Reshaping a minibinder against a MarR family regulator

The surface covered by this binder is a largely helical patch, nonpolar at its centre and charged around its rim, on a MarR family transcriptional regulator from Hyphomicrobiales. The binder is a helical protein of 69 residues. All structures and binding effects described here are computed predictions, not measurements.

Target sequence: MRSEDMKRTMTPGGEAAGKLIYEVLRLHGRLIAAGDALMADLGLSSARWQVLGTVAASGRPLTVPDLSRILGQSRQSLQRLVNEMVGDGLLRFTDNPGHRRSPFVEPTEAGRLLHVEVEARRIPWTEGIASRLGDVDTLAAVRTLARLRAVLERG

Starting binder sequence: MSELEKKLKKLEAKIFEASGSLSPKDRERLKKMIKREYKNHSDNPEQIIKLFKKLLEILEEAKERKEKE

This is the structural model for those sequences.
Amino acid sequence: MRSEDMKRTMTPGGEAAGKLIYEVLRLHGRLIAAGDALMADLGLSSARWQVLGTVAASGRPLTVPDLSRILGQSRQSLQRLVNEMVGDGLLRFTDNPGHRRSPFVEPTEAGRLLHVEVEARRIPWTEGIASRLGDVDTLAAVRTLARLRAVLERG
Amino acid sequence: MSELEKKLKKLEAKIFEASGSLSPKDRERLKKMIKREYKNHSDNPEQIIKLFKKLLEILEEAKERKEKE
């Protein structure tokens, strides 16, 4: 049985979904590399500055499970990262009386100051991307990707 | 010396004064932060001014929190 005889039986919708998934995978490495480069002089990886930003901008206390849901990364990976950032003096744990095994994660004074520098780089970068994308329906793309994420979480 | 350079020096001095409650490690981070921003934006002092004002706000809030403890 040749590969051509085993050719795809996917619908046009299945083909489009496949293309979407592959585009996301191709973008992942580029986005991480861009984020690493953007914050290189701060000594912050893409993962670290996303954690710092999420904690610093939140209007409520967050746990590592909360960060996992928000950032879409494993709890184990985020716990290790948060522990390193606590050891570096950027974050601290505080008591969570409702769930003692999941302390809250908060920025320190140093973390808040560093976040100012992060935002000073991130905002112009994001604005530059928006300008270069031009007149595209970026919010529709966000909605499509969020639905894909929800589908994967159920299945 | 330009007017913008004078304004930057005044903000830097205020940042230093407000940083008295920071640990020695955090003060060293702040010094590195200031040097880094001068280096990165050497031809755009208005950008540095905006950043220094935000740093000062955070430092003054931190000072007020410690005085209430």
């Amino acid at each position: 049985m040749r590969s051509e005889d085993m050719k795809r039986t996917m619908t046009p919708g299945g083909e489009a979904a496949g293309k979407l998934i592959y585009e996301v995978l191709r973008l992942h490495g580029r986005l991480i590399a861009a984020g690493d480069a953007l914050m290189a002089d701060l000594g912050l990886s893409s993962a670290r500055w996303q954690v710092l930003g999420t904690v610093a901008a939140s209007g409520r206390p967050l746990t590592v499970p909360d960060l996992s849901r928000i950032l879409g990364q494993s709890r184990q990976s985020l716990q290790r990262l948060v522990n390193e950032m606590v050891g570096d003096g950027l974050l601290r744990f505080t008591d969570n009386p409702g769930h003692r095994r999941s302390p809250f994660v908060e920025p320190t004074e140093a973390g808040r100051l560093l976040h100012v520098e992060v935002e000073a780089r991130r905002i112009p970068w994001t604005e530059g991307i928006a300008s270069r994308l031009g007149d595209v329906d970026t919010l529709a793309a966000v909605r499509t990707l969020a639905r894909l994420r929800a589908v994967l979480e159920r299945g | 010396m330009s007017e913008l350079e004078k304004k930057l020096k005044k903000l830097e001095a205020k940042i230093f004064e407000a940083s008295g409650s920071l640990s020695p490690k955090d003060r060293e981070r702040l010094k590195k932060m200031i040097k880094r921003e001068y280096k990165n934006h050497s031809d755009n002092p208005e950008q540095i001014i905006k950043l220094f004002k935000k740093l000062l706000e955070i430092l003054e809030e931190a000072k007020e929190r410690k005085e209430k403890e």

The binder's second and third helices lie across target Leu113 and Val116. Around these sit the target's acidic Asp41, Asp88, Glu109 and Glu117 and its basic Arg112 and Arg121. Each trial mutates the reference, meaning the best design so far, and is compared with it. Mutations always belong to the binder.

Trial 1. I'd call Arg36→Lys with Lys54→Arg a heavy loser for predicted binding. In the reference, Arg36 of the second helix rests against target Asp41 and Leu42 and forms a salt bridge with Glu117, while Lys54 of the third helix touches target Val116. The variant cannot be placed reliably on the target. Both mutations conserve charge, so side-chain shape or reach probably matters at one site or both.

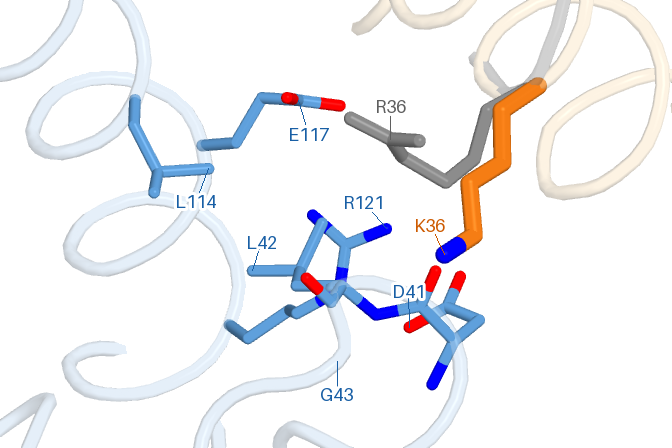
Arg36→Lys, overlaid on the earlier pose near target Asp41, Leu42 and Glu117, with the old side chain gray, the new one orange and target residues blue. These views use one predicted model apiece and draw its polar contacts as dashes; some don't hold up in repeat predictions, and the text doesn't count them.

Trial 2. Arg29→Ala may render the binder less potent than the reference, according to the prediction. Arg29, in the second helix, donates a hydrogen bond to the backbone of target Asp88 and leans on Ala110. Alanine keeps neither contact. Binder Arg36 and Asn40 also let go of target Asp41, which suggests that Arg29 helps to position the whole helix.

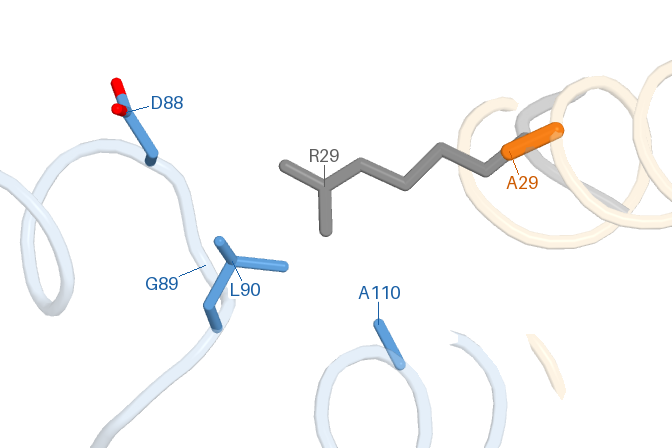
Arg29→Ala beside target Asp88, Gly89 and Ala110.

Trial 3. If Arg29→Tyr with Ile58→Asp is tested, it is expected to come out far behind the reference. No dependable binding arrangement emerges. Tyrosine replaces the arginine that reaches the target's Asp88 backbone, and aspartate puts a charge where Ile58, in the third helix, meets target Arg112 and Leu113. Burying a carboxylate beside leucine is generally costly, but either mutation could be responsible.

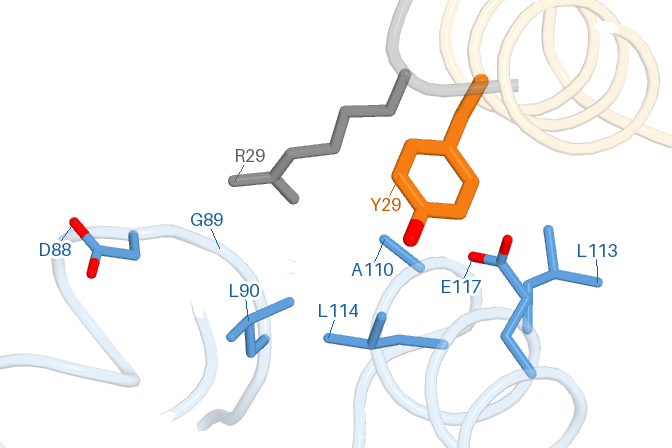
Arg29→Tyr near target Asp88, Ala110 and Leu113.

Trial 4. The modelled interface after Lys25→Tyr and Arg36→Glu is much less stable, and the binder's position becomes uncertain. Lys25, in the second helix, only grazes target Asp88. Glutamate at 36, however, reverses the charge of a residue lying by target Asp41 and Glu117. Repulsion is a reasonable inference, although the tyrosine may contribute.

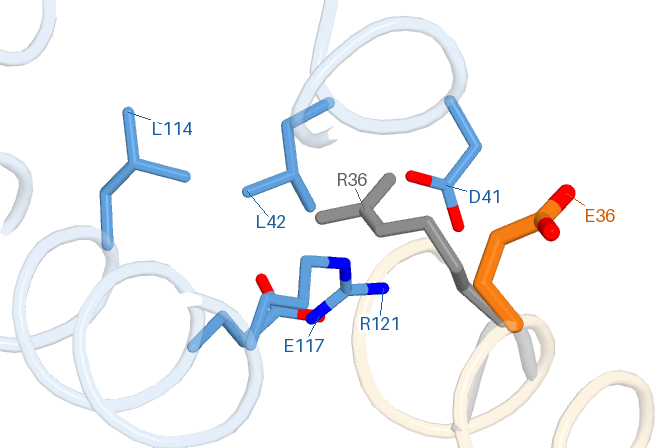
Arg36→Glu, overlaid on the earlier pose near target Asp41, Glu117 and Arg121.

Trial 5. With Lys54→Leu and Arg65→Asn, the binder is predicted to bind far more weakly than the reference. Leucine might seem a natural neighbour for target Val116, which Lys54 touches, but asparagine cannot reproduce the salt bridge from Arg65, late in the third helix, to target Glu109. With no trustworthy complex to inspect, the two effects cannot be separated.

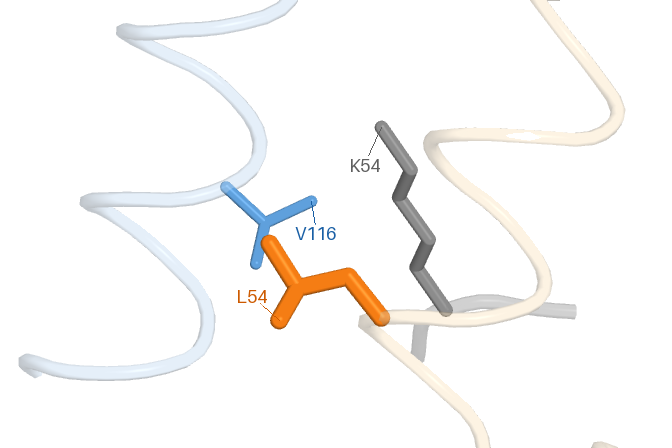
Lys54→Leu next to target Val116.

Trial 6. What Glu61→Gln does to predicted binding is weaken it. Glu61, in the third helix, forms a salt bridge with target Arg112, whereas glutamine makes no lasting contact. Because the two side chains are nearly the same size, the negative charge is probably what counts.

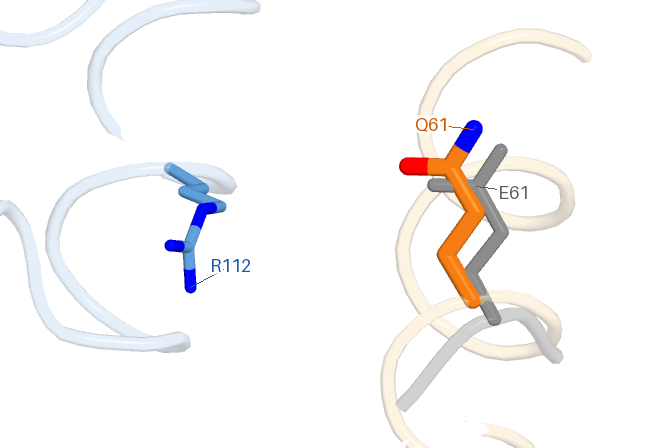
Glu61→Gln opposite target Arg112.

Trial 7. I'd call Met33→Arg a loser for predicted binding, by a wide margin. Met33 extends from the second helix onto target Leu113 and Glu117. Arginine could in principle pair with that glutamate, yet the variant finds no convincing place on the target. The likely difficulty is accommodating a charged group against the nonpolar centre of the site.

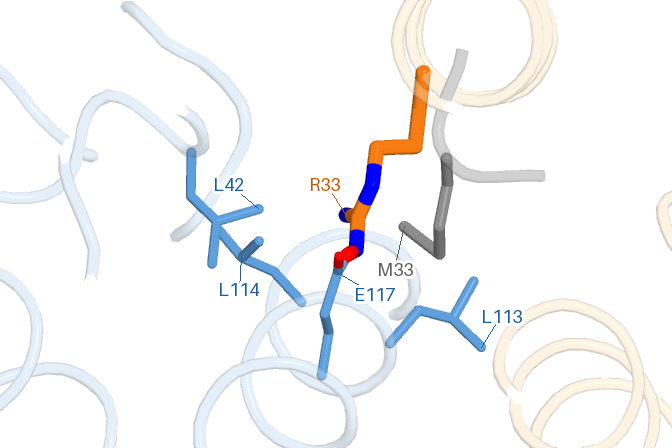
Met33→Arg among target Leu113, Leu114 and Glu117.

Trial 8. Arg36→Asn with Ala62→Asp may leave the binder much less potent in the prediction. The short asparagine loses the salt bridge to target Glu117 and only brushes Asp41, Leu42 and Arg121. In the third helix, Asp62 pairs with target Arg112 but brings a negative charge against Glu109, where alanine was neutral. Binder Lys66 gains a salt bridge to target Glu109, while binder Glu37 loses its bridge to Arg121. New ion pairs evidently need not repay those given up.

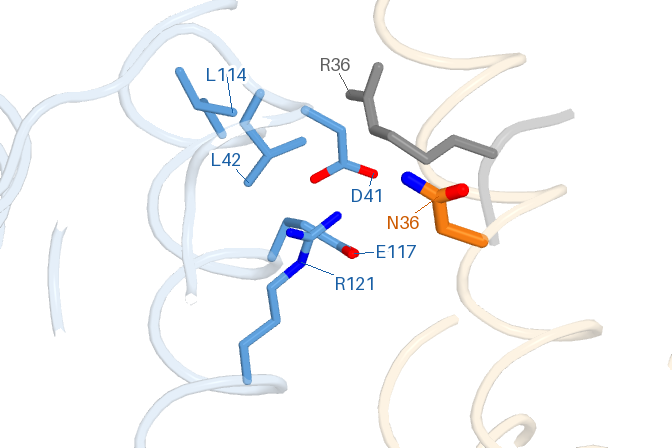
Arg36→Asn facing target Asp41, Leu42, Glu117 and Arg121.

Trial 9. If Lys25→Arg with Arg65→Tyr is tested, the prediction puts it far behind the reference. The binding geometry is unresolved. The first mutation preserves charge at a marginal contact with target Asp88, while the second removes the charge that pairs with target Glu109. As in trial 5, suspicion falls on the loss of Arg65, though neither trial isolates it.

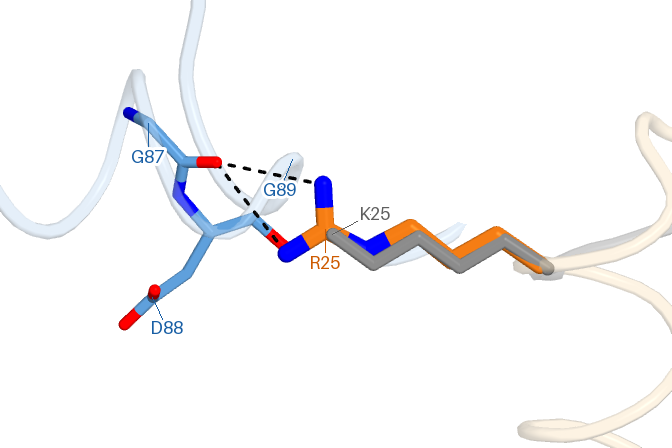
Lys25→Arg near target Gly87, Asp88 and Gly89.

Trial 10. The interface after Ile58→Val is plausibly more stable, as modelled. Valine touches target Arg112 and Leu113 just as isoleucine does, so the contacts do not explain the gain. Losing a methylene group while staying branched and nonpolar may simply give an easier fit. This variant becomes the reference.

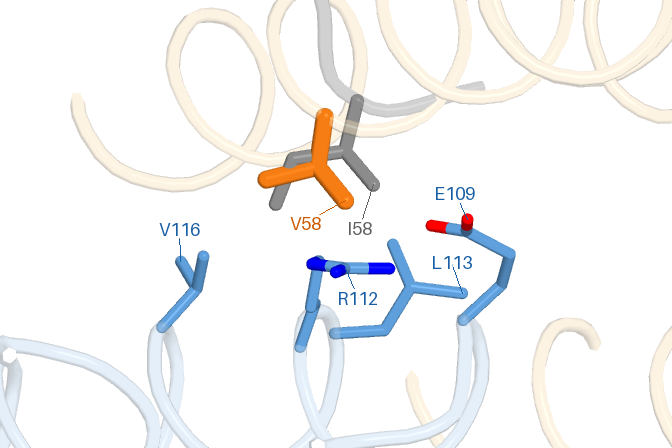
Ile58→Val against target Arg112 and Leu113.

Trial 11. With Arg29→Leu and Glu37→Trp, the binder is predicted to bind about as strongly as the reference. Leu29 gives up hydrogen bonds to the target's Asp88 and Gly89 backbone but lies against Ala110 and Leu113. Trp37, in the second helix, loses the salt bridge to target Arg121, covers Val116 and Glu117, and hydrogen-bonds to the latter, which Glu37 approached with a like charge. Added nonpolar contact may offset the lost polar bonds. Neither mutation is kept.

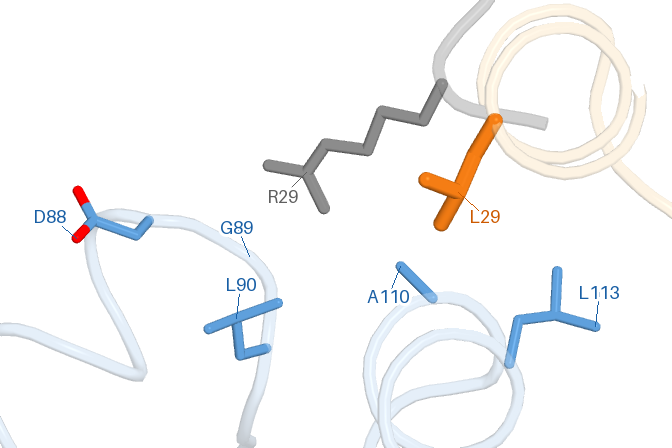
Arg29→Leu near target Asp88, Ala110 and Leu113.

Trial 12. What Met33→His with Val58→Tyr does to predicted binding is weaken it severely. Histidine retains contact with target Glu117 but loses methionine's hold on Leu113 and Leu114. Tyr58 keeps valine's contacts, reaches target Val116 and hydrogen-bonds to Glu109. Meanwhile binder Arg29 leaves the target's Asp88 and Gly89 backbone for Glu117. The extra contacts appear to come at the price of a disturbed central fit.

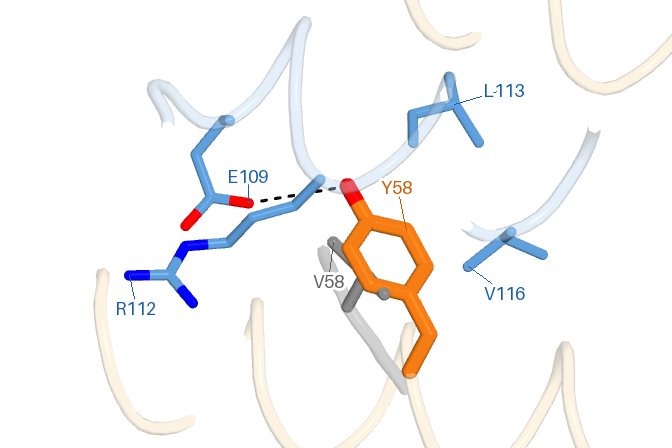
Val58→Tyr among target Glu109, Arg112, Leu113 and Val116.

Trial 13. I'd call Asn40→Lys with His41→Asn a winner for predicted binding. At the end of the second helix, Lys40 replaces a hydrogen bond to target Asp41 with a salt bridge, and it lies along target Arg121 despite their like charges. Binder Leu51 also gains contact with target Glu117. Binder position 41 has no steady contact before or after, so lysine is the likelier cause, though it is not tried alone. Both mutations enter the reference.

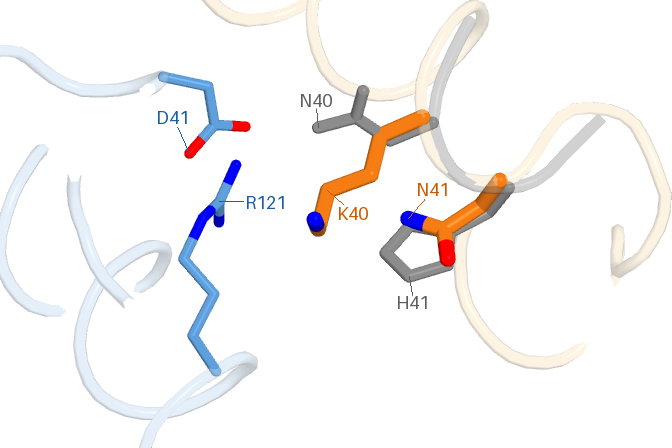
Asn40→Lys and His41→Asn near target Asp41 and Arg121.

Trial 14. Leu55→Val with Leu59→Phe may render the binder less potent than the reference, the model suggests. Both positions lie in the third helix and still touch target Leu113, but the shorter Val55 no longer reaches Val116, and Phe59 finds no new partner. Binder Met33 and Leu51 pick up target Val116, while Arg29 loses Ala110. This redistribution of bulk seems to fit the central patch less well.

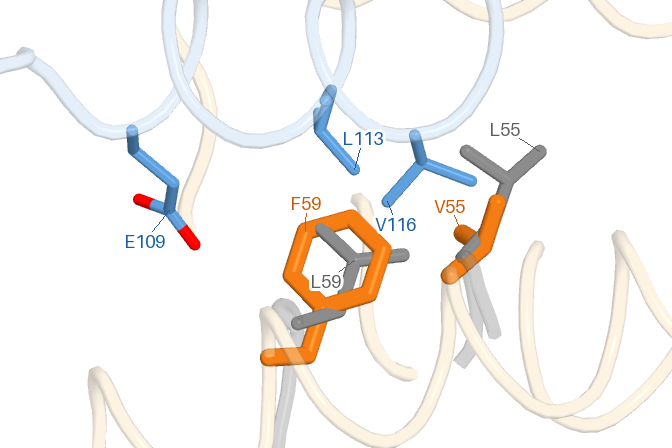
Leu55→Val and Leu59→Phe by target Leu113 and Val116.

Trial 15. If Arg36→His is tested, it is expected to come out behind the reference. Histidine hydrogen-bonds to target Arg121 but abandons Asp41, Leu42 and the salt bridge with Glu117. Binder Arg29 and Glu37 also lose their polar links, although Lys25 now pairs with target Asp88. This single mutation supports the inference that position 36 benefits from arginine's combination of length and charge.

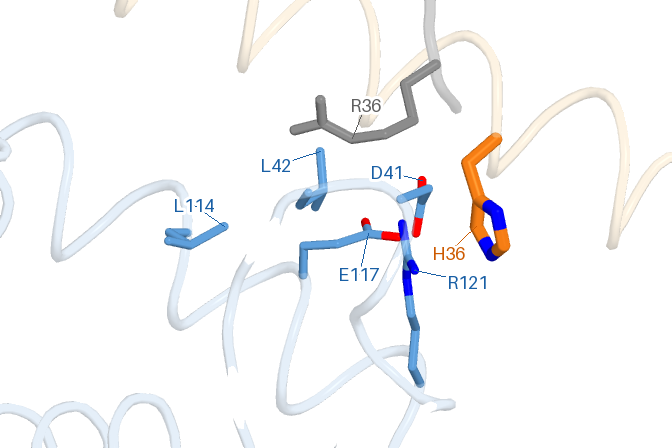
Arg36→His beside target Glu117 and Arg121.

Trial 16. The modelled interface after Arg29→Tyr and Lys40→Arg is far less stable. Tyr29 settles on target Leu113 and Leu114 and hydrogen-bonds to Glu117, leaving the Asp88 backbone. Arg40 remains beside the like-charged target Arg121 without lysine's salt bridge to Asp41, and binder Glu37 loses its own bridge to Arg121. Polar contacts thus go at both ends of the second helix, and either mutation may be to blame.

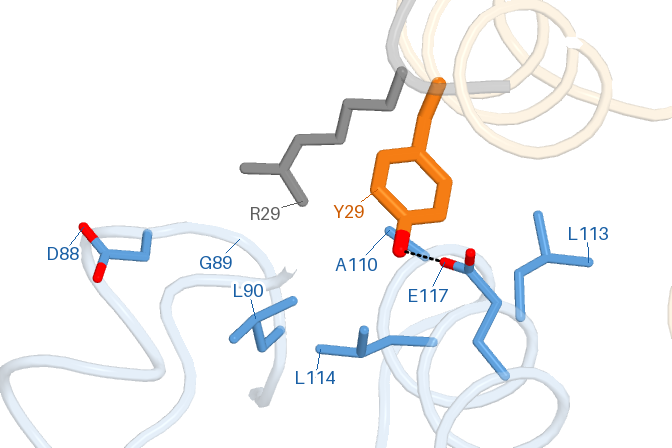
Arg29→Tyr near target Asp88, Leu113, Leu114 and Glu117.

Trial 17. With Val58→Leu and Ala62→Asn, the binder is computed to bind much more weakly, and its placement is unreliable. Val58 sits against target Arg112 and Leu113, and Ala62, one helical turn away, against Glu109. Both replacements are larger. Crowding would be consistent with trials 8, 10 and 12, but it remains an inference.

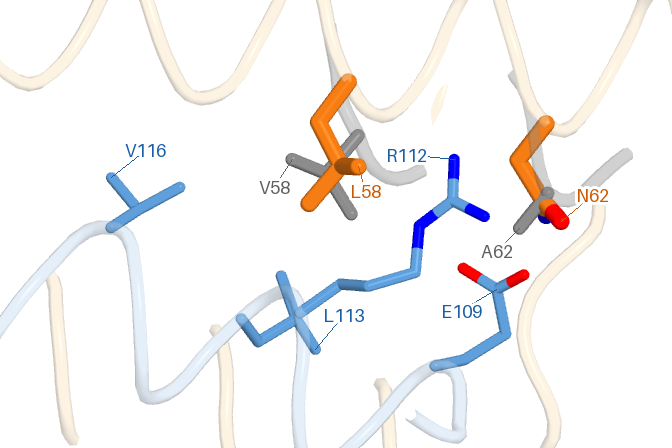
Val58→Leu and Ala62→Asn facing target Glu109, Arg112 and Leu113.

Trial 18. What Lys54→Arg does to predicted binding is leave it essentially as is. Arginine touches target Val116 as lysine does, and the reference keeps lysine. This tolerance points to Arg36→Lys as the damaging mutation in trial 1, with the caveat that the reference has since changed.

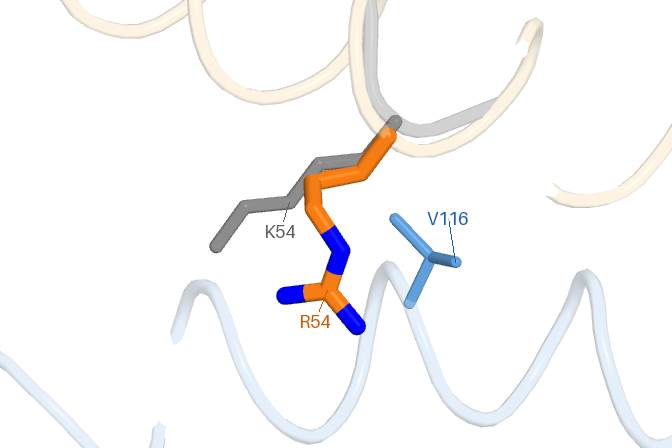
Lys54→Arg alongside target Val116.

Trial 19. I'd call Ser21→Val with Leu55→Phe a winner for predicted binding. Phenylalanine keeps leucine's contacts with target Leu113 and Val116 and extends to Glu117, which binder Leu51 releases. Binder Leu30 now meets target Leu113, and Met33 meets Leu114. Position 21, in the first helix, makes no steady target contact in either form. Fuller coverage of the centre by the ring is the likelier explanation, although an indirect effect of valine is possible. Both mutations are kept.

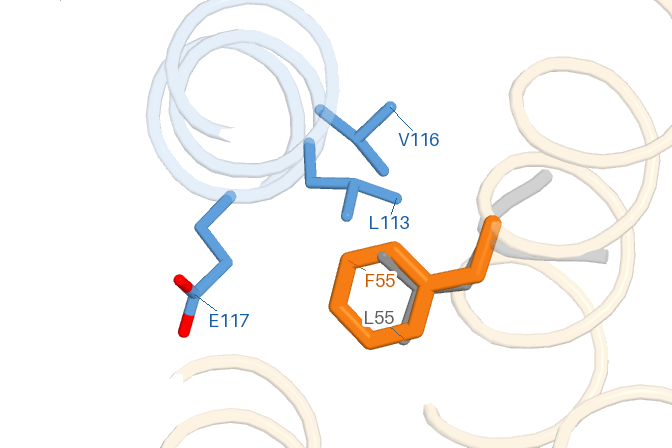
Leu55→Phe over target Leu113, Val116 and Glu117.

The design from trial 19 is the best overall, carrying Ser21→Val, Asn40→Lys, His41→Asn, Leu55→Phe and Ile58→Val. Its interface is modelled with confidence, and its predicted binding is far better than that of the starting design.

Final binder sequence: MSELEKKLKKLEAKIFEASGVLSPKDRERLKKMIKREYKKNSDNPEQIIKLFKKFLEVLEEAKERKEKE

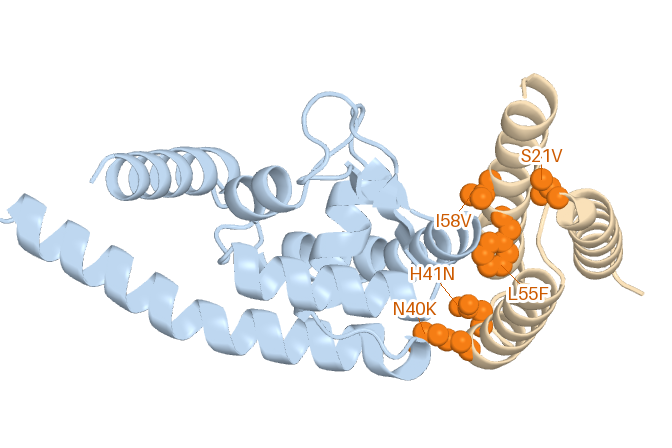
The final complex, with the target pale blue, the binder pale orange and side chains that differ from the start shown as orange spheres.

For this target, the predictions favor a closely fitted nonpolar cover over Leu113, Leu114 and Val116, supplied by binder Leu30, Met33, Leu51, Phe55, Val58 and Leu59. Size preferences seem local: the best design has a large ring at 55 but small side chains at 58 and 62.

At the rim, they favor binder Arg36 for target Glu117, Glu61 for Arg112 and, less certainly, Arg65 for Glu109. Binder Arg29 suits the target's Asp88 backbone, though leucine is tolerated there when Trp37 accompanies it. Lys40 belongs to an improving pair, but its salt bridge to target Asp41 does not persist in the final model. Position 54 accepts lysine or arginine.

The predictions argue against placing a charge at 33, replacing Arg36, neutralizing Glu61 or trimming Arg29 to alanine. On the weaker evidence of paired mutations, they also discourage tyrosine at 29 and bulkier or acidic residues at 58 and 62.